Side-chain changes in an antibody Fv modelled against a UPF0033 domain

The target is the UPF0033 domain-containing protein of Swaminathania salitolerans.

Target sequence: MHTVDITQQTCPMTTVYVRLALDRTPVAQTLEIVLKGKEPHDNVIRLLKTLQQEIVQEAVLDEQELLYRIIVNKS

Starting Fv, numbered sequentially along each chain: VH: QVQLQQSRAELARPGASVKMSCKASGYTLFGHHIQWVKQRPGQALEWIGYINLHNGYKKNNQKFKDKATLTADKSSSTAYMQLSSLTSDDSAVYYCARFEPFQAYWGQGTTLTVSS VL: DIVLTQSPAILSVTPGDSVSLSCRASQSISNFLHWYQQRSHESPRLLITYASKLASGIPSRFSGNGSGTDFTLNINSVETEDFGMYFCQQDNRLPFTFGGGTKLEIK

The two are predicted to dock like this:
Amino acid sequence: MHTVDITQQTCPMTTVYVRLALDRTPVAQTLEIVLKGKEPHDNVIRLLKTLQQEIVQEAVLDEQELLYRIIVNKS
Amino acid sequence: QVQLQQSRAELARPGASVKMSCKASGYTLFGHHIQWVKQRPGQALEWIGYINLHNGYKKNNQKFKDKATLTADKSSSTAYMQLSSLTSDDSAVYYCARFEPFQAYWGQGTTLTVSS
Amino acid sequence: DIVLTQSPAILSVTPGDSVSLSCRASQSISNFLHWYQQRSHESPRLLITYASKLASGIPSRFSGNGSGTDFTLNINSVETEDFGMYFCQQDNRLPFTFGGGTKLEIK
Repeated sequence: MHTVDITQQTCPMTTVYVRLALDRTPVAQTLEIVLKGKEPHDNVIRLLKTLQQEIVQEAVLDEQELLYRIIVNKS
Repeated sequence: QVQLQQSRAELARPGASVKMSCKASGYTLFGHHIQWVKQRPGQALEWIGYINLHNGYKKNNQKFKDKATLTADKSSSTAYMQLSSLTSDDSAVYYCARFEPFQAYWGQGTTLTVSS
Repeated sequence: DIVLTQSPAILSVTPGDSVSLSCRASQSISNFLHWYQQRSHESPRLLITYASKLASGIPSRFSGNGSGTDFTLNINSVETEDFGMYFCQQDNRLPFTFGGGTKLEIK
């Protein structure tokens, strides 16, 4: 499983890095995405749904810092 | 297959510092989060923090923020943990680990003994 | 911090017995609860992930259930290789935390 940690990136670079990581993840492999902020989180969720990717797990690792984790199974 | 190879056991004096390593095998474009965990004899495991091997982004457990410093060397796929101002409470086995949805990979552990 | 409380602390059984180990979280962690086995002088080994999913290579005599705050690890027909320590771990929120463990020992 690859981990793309974009917690120090801002939009639009967050979605750019997620797309790059998805493109390089083989089908049926998992990708972990760690990011910060509600807007980047919502944008990445929207991107994943638009690309019809299966979201396996979501967590809010820190509510105060708005730290999110998303695990995707590449489809 | 993923393997985590940790540095050898350490013996140190109170007040000193030590730096231990965790070498990950395999190539990755975006790296992995390498977790660090402390285990004292007869006590629960304690999560120290994680670091991303690709970009050095990290999170520390607040409990260890002044004790443990996490760094990474991307070119060698090696994570490092430095423990400072050692006391006998720092004597433990320290693991590095990589957590995945259906697998966890653990290093063999590095034993630190702090004695006067 | 989320506290994970395991019970019992020690469980003495005869091989062939079936047992259940408890892990309780101080607040809801959904299903982000994982079970580890640690034999003497070994690194932890993942048994169950996401409360109920069997990890790769783990025998089906291990199973887990629960959600929210109350979680159970089940071992159906304990084998001699199963004796050792069992920990629960949560990764729902930072800091990640572990339970105090249950020692499974031969009666």

All structures and shifts in binding described here are computational predictions, and none has been checked by experiment.

1. The mutant combining heavy-chain L29E and Y50R with light-chain N92A is predicted to bind far worse than the starting design. Heavy-chain Leu29 originally rests against the target's Arg24, while the other two positions only graze the target. The mutant cannot be placed reliably, so its contacts offer no explanation, and the starting design remains the running best.

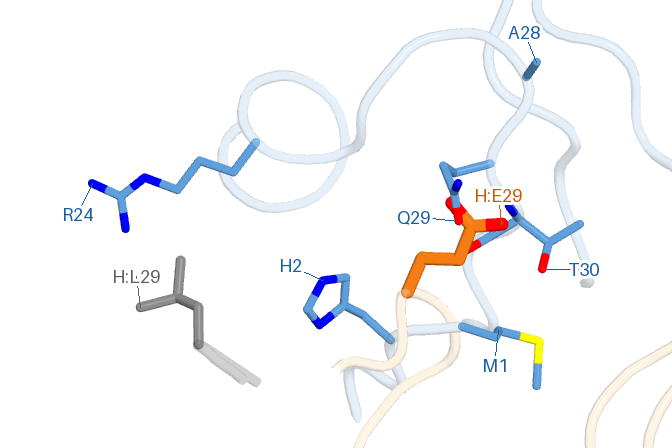
Heavy-chain L29E, overlaid on the earlier pose near target His2 and Arg24, with the old side chain gray, the new one orange and target residues blue. Throughout, dashed lines are the polar contacts of just the one model drawn; a bond that most other predictions lack is treated as absent in the text.

2. Heavy-chain F30R and Y57D, with light-chain Y50T and N92S, are predicted to impair binding severely. Three aromatic rings go at once: heavy-chain Phe30 from the target's Val4, Leu20 and Ala21, heavy-chain Tyr57 from its Asp5, Gln8 and Gln9, and light-chain Tyr50 from its Gln57. No dependable pose emerges, though lost packing and an aspartate beside target Asp5 are plausible liabilities.

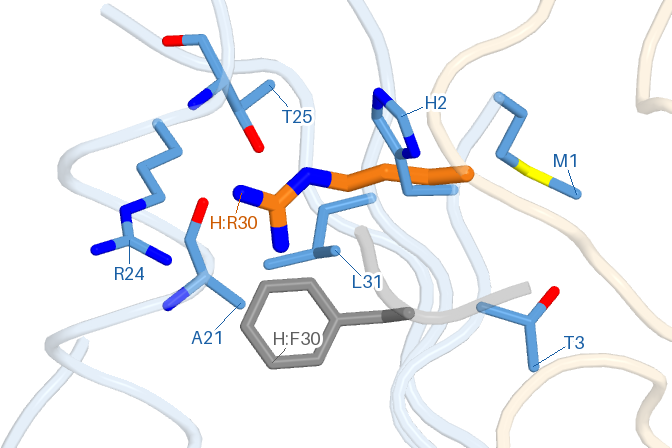
Heavy-chain F30R, overlaid on the earlier pose near target Ala21 and Arg24.

3. With heavy-chain L29D, G31S, H33Q and L53I, the modelled interaction gets much weaker. In the running best, heavy-chain Gly31 pairs backbone to backbone with target Thr3, and heavy-chain His33 lies against target Thr3 and Val34 while hydrogen-bonding to Asp5. Disturbing this stretch may be costly, but the mutant's position is too uncertain to tell.

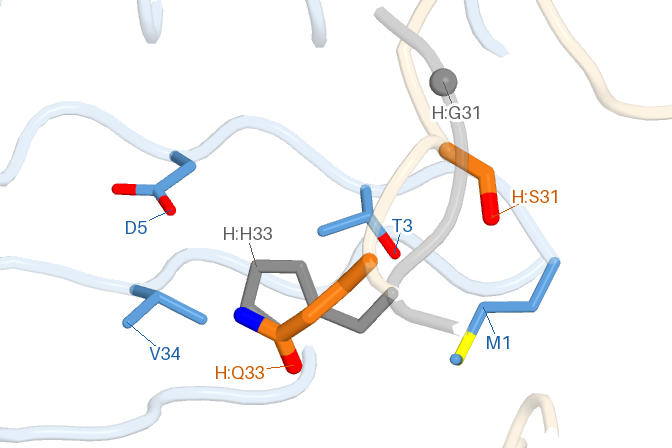
Heavy-chain H33Q and G31S beside target Thr3, Asp5 and Val34.

4. Heavy-chain L29D, together with light-chain F32N, Y50F and N92V, is predicted to improve binding. On the light chain, Asn32 trades the broad contact of a ring for a hydrogen bond to target Gln57, Phe50 covers target Val56 as well as Gln57, and Val92 settles against target Ala59. Small nonpolar residues on this strand plausibly suit nonpolar partners. On the heavy chain, Asp29 hardly reaches target Arg24, Phe30 shifts toward target His2, and Arg98 gains a hydrogen bond to target Thr3 and a salt bridge to Glu32. The credit cannot be divided, and all four changes enter the running best.

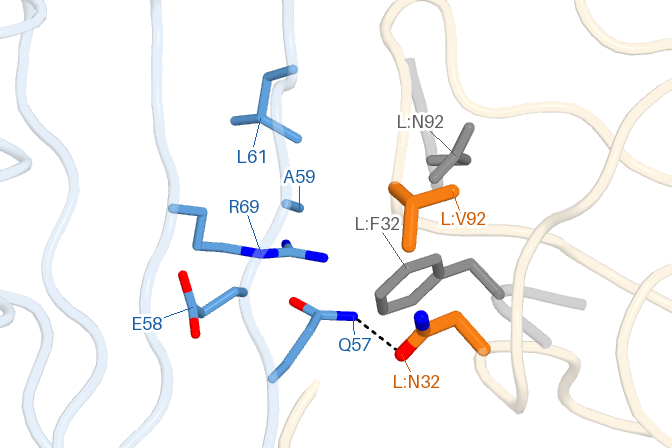
Light-chain F32N and N92V beside target Gln57, Ala59 and Leu61.

5. The mutant carrying heavy-chain G31S and F99W and light-chain F50Y is predicted to bind more weakly than the running best. Heavy-chain Ser31 keeps the backbone pairing with target Thr3 but lacks the glycine's hydrogen bond to target His2. Heavy-chain Trp99 stays marginal to the interface, and light-chain Tyr50 touches the same residues as the phenylalanine. Position 31 is therefore the likeliest cause, although it is not isolated.

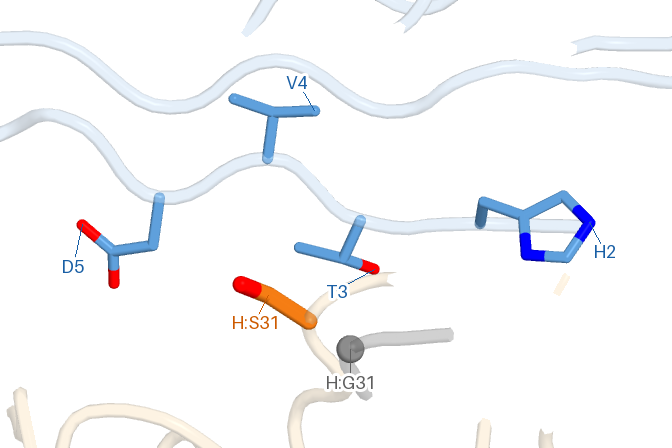
Heavy-chain G31S beside target His2 and Thr3.

6. A large loss of binding is predicted for heavy-chain E100Y and P101V with light-chain N32K and D91T. Before the changes, heavy-chain Glu100 hydrogen-bonds to the backbone of target Met1, and Pro101 sits against target Met1, Thr30 and Ile71. Light-chain Asn32 and Asp91 both hydrogen-bond to target Gln57, and Asp91 forms a salt bridge with target Arg69, which neutral threonine cannot replace. No trustworthy pose shows which loss matters most.

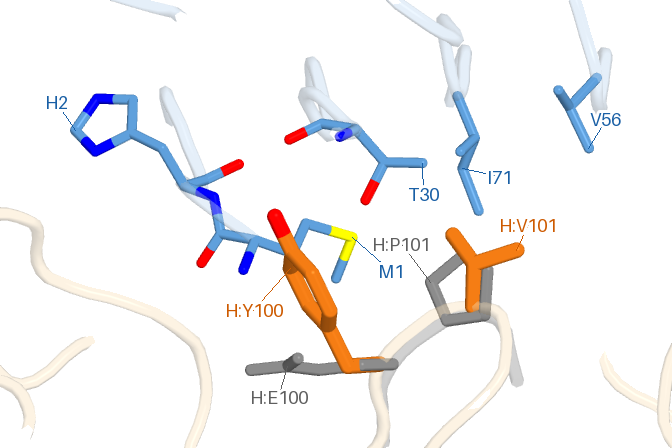
Heavy-chain P101V and E100Y, overlaid on the earlier pose near target Met1, Thr30 and Ile71.

7. Heavy-chain G31A, Y57S and R98I, plus light-chain R93K, are predicted to destabilize the complex. Heavy-chain Ala31 preserves the glycine's backbone bonds, and Ser57 exchanges ring packing for a hydrogen bond to target Asp5. The clearer losses involve the arginines. Heavy-chain Ile98 abandons the polar links to target Met1, Thr3 and Glu32, and light-chain Lys93, though still positive, fails to keep the salt bridge to target Glu63. Heavy-chain His33 also lets go of target Asp5 and Val34.

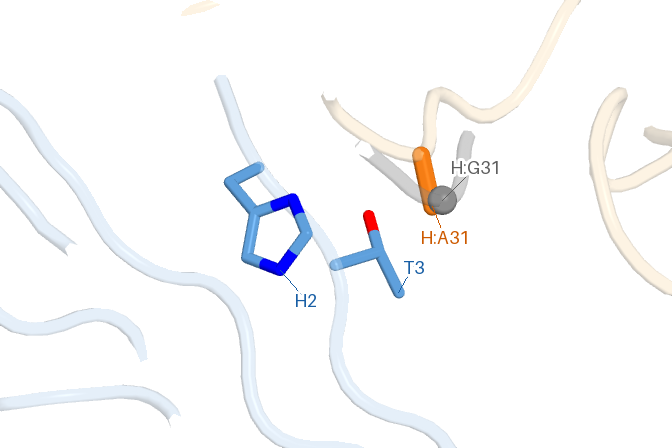
Heavy-chain G31A beside target His2 and Thr3.

8. Combining heavy-chain H33L and Y57Q with light-chain L94S gives a mutant predicted to bind much worse. Heavy-chain Leu33 cannot hydrogen-bond to target Asp5 and makes no lasting contact, while Gln57 moves from target Asp5 and Gln8 to Leu67. Light-chain Ser94 stays against target Leu61 but now pairs with the backbone of target Val60. Heavy-chain Arg98 loses target Thr3 and Glu32, and Lys59 switches from target Glu65 to Asp62, suggesting that the whole interface has slipped.

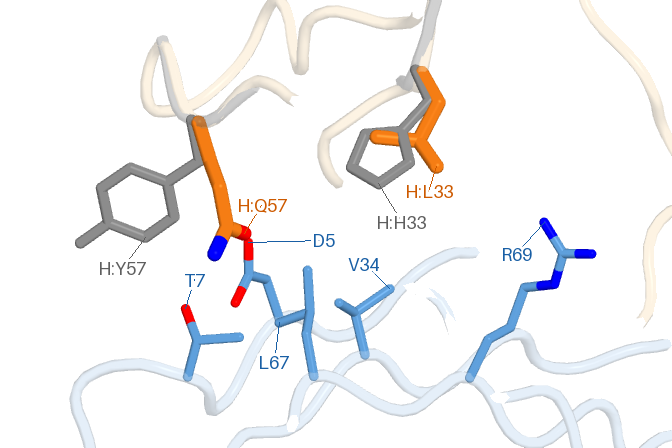
Heavy-chain Y57Q and H33L near target Asp5, Val34 and Leu67, with the earlier binder overlaid on the new pose.

9. The modelled interaction weakens sharply with heavy-chain Y57L and K59E and light-chain F50M and R93W. In the running best, heavy-chain Lys59 and light-chain Arg93 form salt bridges with the target's Glu65 and Glu63. Reversing one charge and removing the other probably suits this acidic loop poorly. The mutant also loses two interface rings and has no reliable pose, so the cause remains an inference.

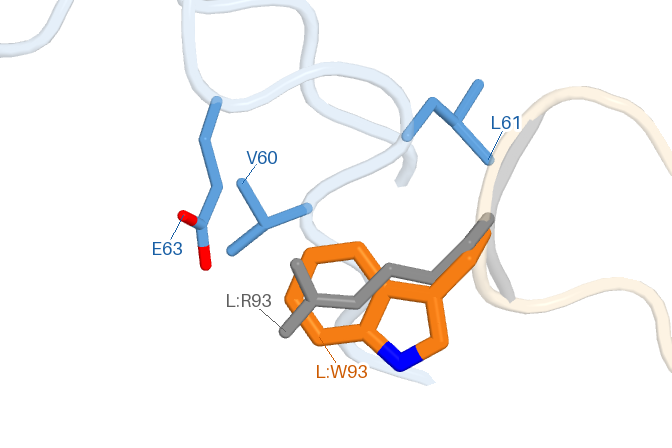
Light-chain R93W, overlaid on the earlier pose near target Leu61 and Glu63.

10. Heavy-chain F30T, H33I and Y57Q, joined by light-chain V92D, are predicted to destabilize the complex greatly. Heavy-chain Ile33 retains only the contact with target Thr3, again leaving target Asp5 without the histidine's hydrogen bond. Heavy-chain Thr30 merely brushes target His2, and Gln57 keeps target Asp5 but not Gln8. Light-chain Asp92 gains a backbone bond to target Val60 but gives up Ala59, where a charged side chain seems less suitable than valine.

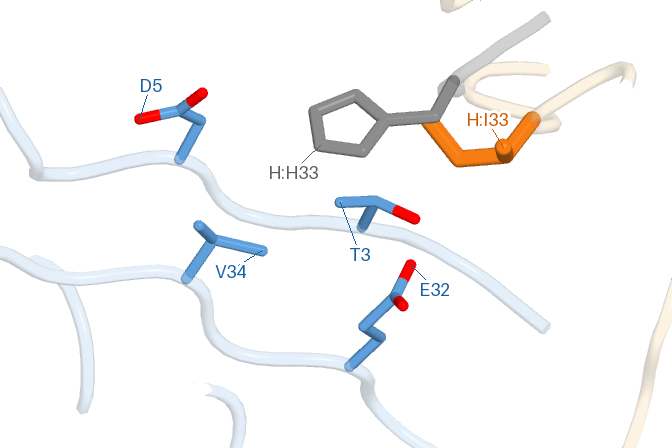
Heavy-chain H33I beside target Thr3, Asp5 and Val34.

11. The mutant with heavy-chain G31S and light-chain F50Y and V92N is predicted to bind far more weakly. Heavy-chain Ser31 again loses the bond to target His2, despite adding one to the Thr3 backbone. Light-chain Tyr50 no longer covers target Val56, and Asn92 only skims target Ala59. The drop exceeds that of mutant 5, which shares the first two changes. This hints that light-chain Val92 matters, though that mutant also carries heavy-chain F99W.

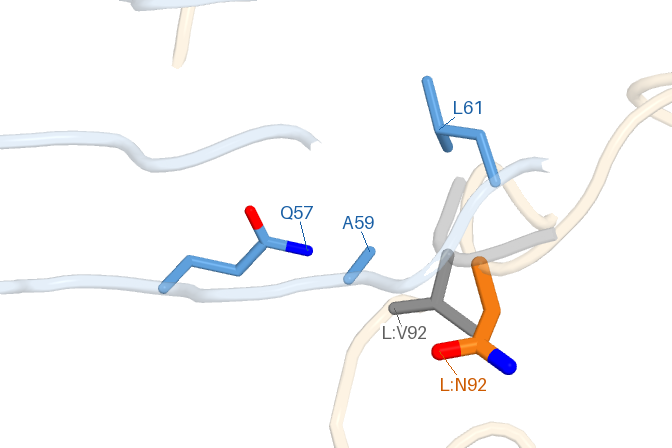
Light-chain V92N beside target Gln57, Ala59 and Leu61.

12. Heavy-chain G31S and L53I with light-chain N32F are predicted to impair binding markedly. The restored light-chain Phe32 leans on target Gln57 but cannot hydrogen-bond to it. Heavy-chain Ser31 now scarcely meets target Thr3, and both His33 and Arg98 lose that residue too. Heavy-chain position 53 makes no consistent contact before or after, so the lost hydrogen bonds are the more plausible explanation.

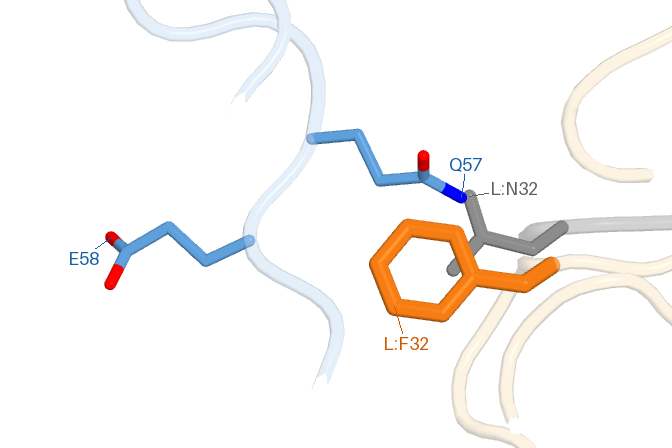
Light-chain N32F beside target Gln57 and Glu58.

13. For heavy-chain R98Y with light-chain N32S and R93D, predicted binding is much worse. The changes remove the arginine that links target Met1, Thr3 and Glu32, shorten the hydrogen-bond partner of target Gln57, and put a negative charge where Arg93 faced target Glu63. The mutant cannot be positioned with confidence, but the result agrees with mutant 7, which also replaces both arginines.

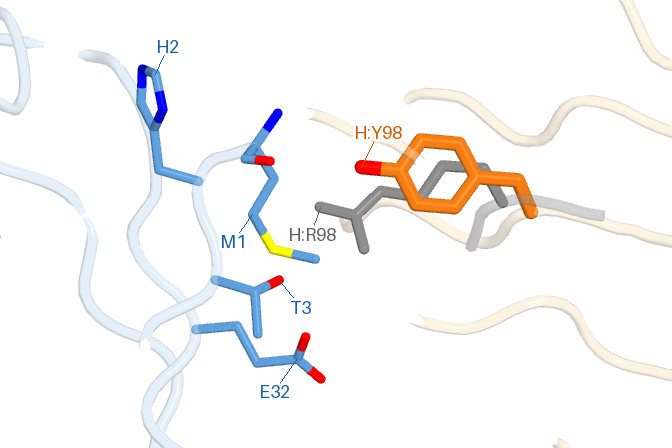
Heavy-chain R98Y near target Met1, Thr3 and Glu32.

14. The mutant bearing heavy-chain Y57F, P101A and F102Y is predicted to bind more tightly. Without the hydroxyl, Phe57 keeps target Asp5 and exchanges Gln8 for Thr7, Lys36 and Leu67, whose nonpolar portions plausibly welcome a plain ring. Ala101 retains only target Thr30, which Tyr102 now also reaches. Heavy-chain His33 leaves target Thr3 but hydrogen-bonds to Glu32, and Lys59 adds a salt bridge to target Asp62. No single change is isolated, and all three pass into the running best.

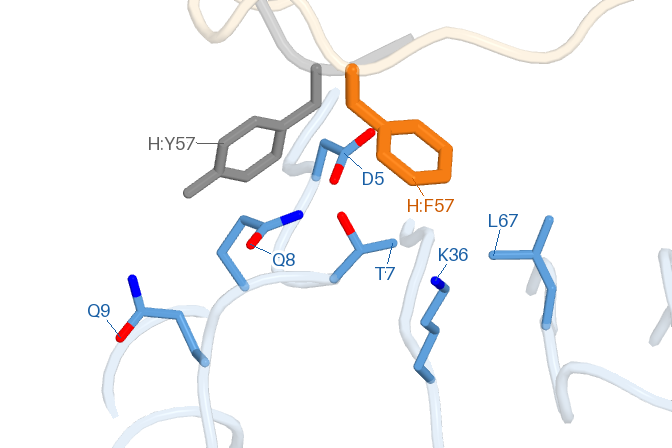
Heavy-chain Y57F among target Asp5, Thr7, Lys36 and Leu67.

15. With heavy-chain N55Q and Y102H and light-chain D91Q and L94T, the complex is predicted to be far less stable. In the running best, heavy-chain Asn55 hydrogen-bonds to target Asp5, Tyr102 touches target Thr30, and light-chain Leu94 lies against target Leu61. Light-chain Gln91 lacks the charge that paired Asp91 with target Arg69, a loss shared with mutant 6. Without a credible pose, none of these can be singled out.

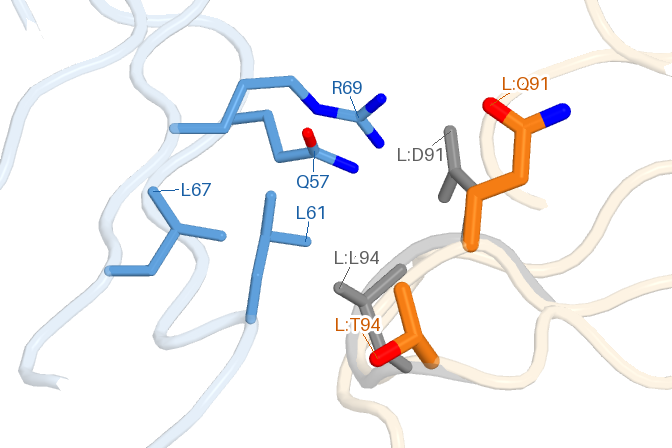
Light-chain D91Q and L94T, overlaid on the earlier pose near target Gln57, Leu61 and Arg69.

The best design overall is mutant 14, which has a confidently modelled interface and is predicted to bind far better than the starting design. It carries heavy-chain L29D, Y57F, P101A and F102Y and light-chain F32N, Y50F and N92V.

Final sequence: VH: QVQLQQSRAELARPGASVKMSCKASGYTDFGHHIQWVKQRPGQALEWIGYINLHNGFKKNNQKFKDKATLTADKSSSTAYMQLSSLTSDDSAVYYCARFEAYQAYWGQGTTLTVSS VL: DIVLTQSPAILSVTPGDSVSLSCRASQSISNNLHWYQQRSHESPRLLITFASKLASGIPSRFSGNGSGTDFTLNINSVETEDFGMYFCQQDVRLPFTFGGGTKLEIK

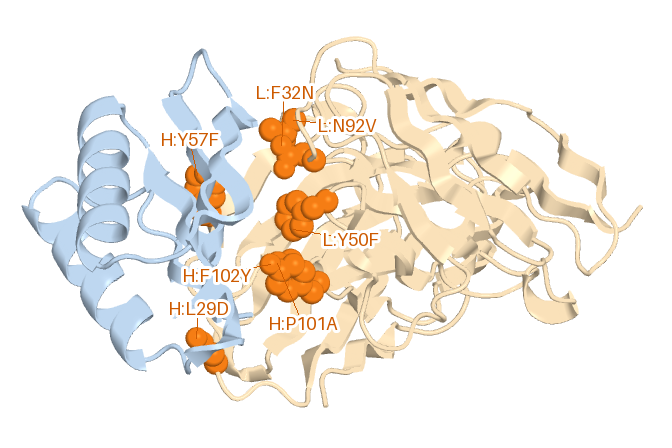
The whole final complex, with the target pale blue, the binder pale orange and side chains that differ from the start as orange spheres.

Against this target, the predictions favor a heavy chain that holds the N-terminal strand through hydrogen bonds. Gly31 and Arg98 engage target Thr3, Arg98 and Glu100 engage the backbone of target Met1, and His33 and Asn55 engage target Asp5. Beside them, a phenylalanine at heavy-chain position 57 covers target Thr7, Lys36 and Leu67, while Ala101 and Tyr102 meet target Thr30.

On the light chain, the predictions favor a small amide at position 32 for target Gln57, and nonpolar Phe50, Val92, Leu94 and Phe96 along target Val56, Ala59 and Leu61. Charges should be complementary, with light-chain Asp91 facing target Arg69, and light-chain Arg93 and heavy-chain Lys59 facing the acidic loop of Asp62, Glu63 and Glu65.

The predictions weigh against serine at heavy-chain position 31, aliphatic replacements for heavy-chain His33, loss of the ring at heavy-chain position 57, polar residues at light-chain position 92, and removing or reversing the paired charges. Because every mutant combines several changes, these preferences rest on recurring patterns and remain inferences for any single residue.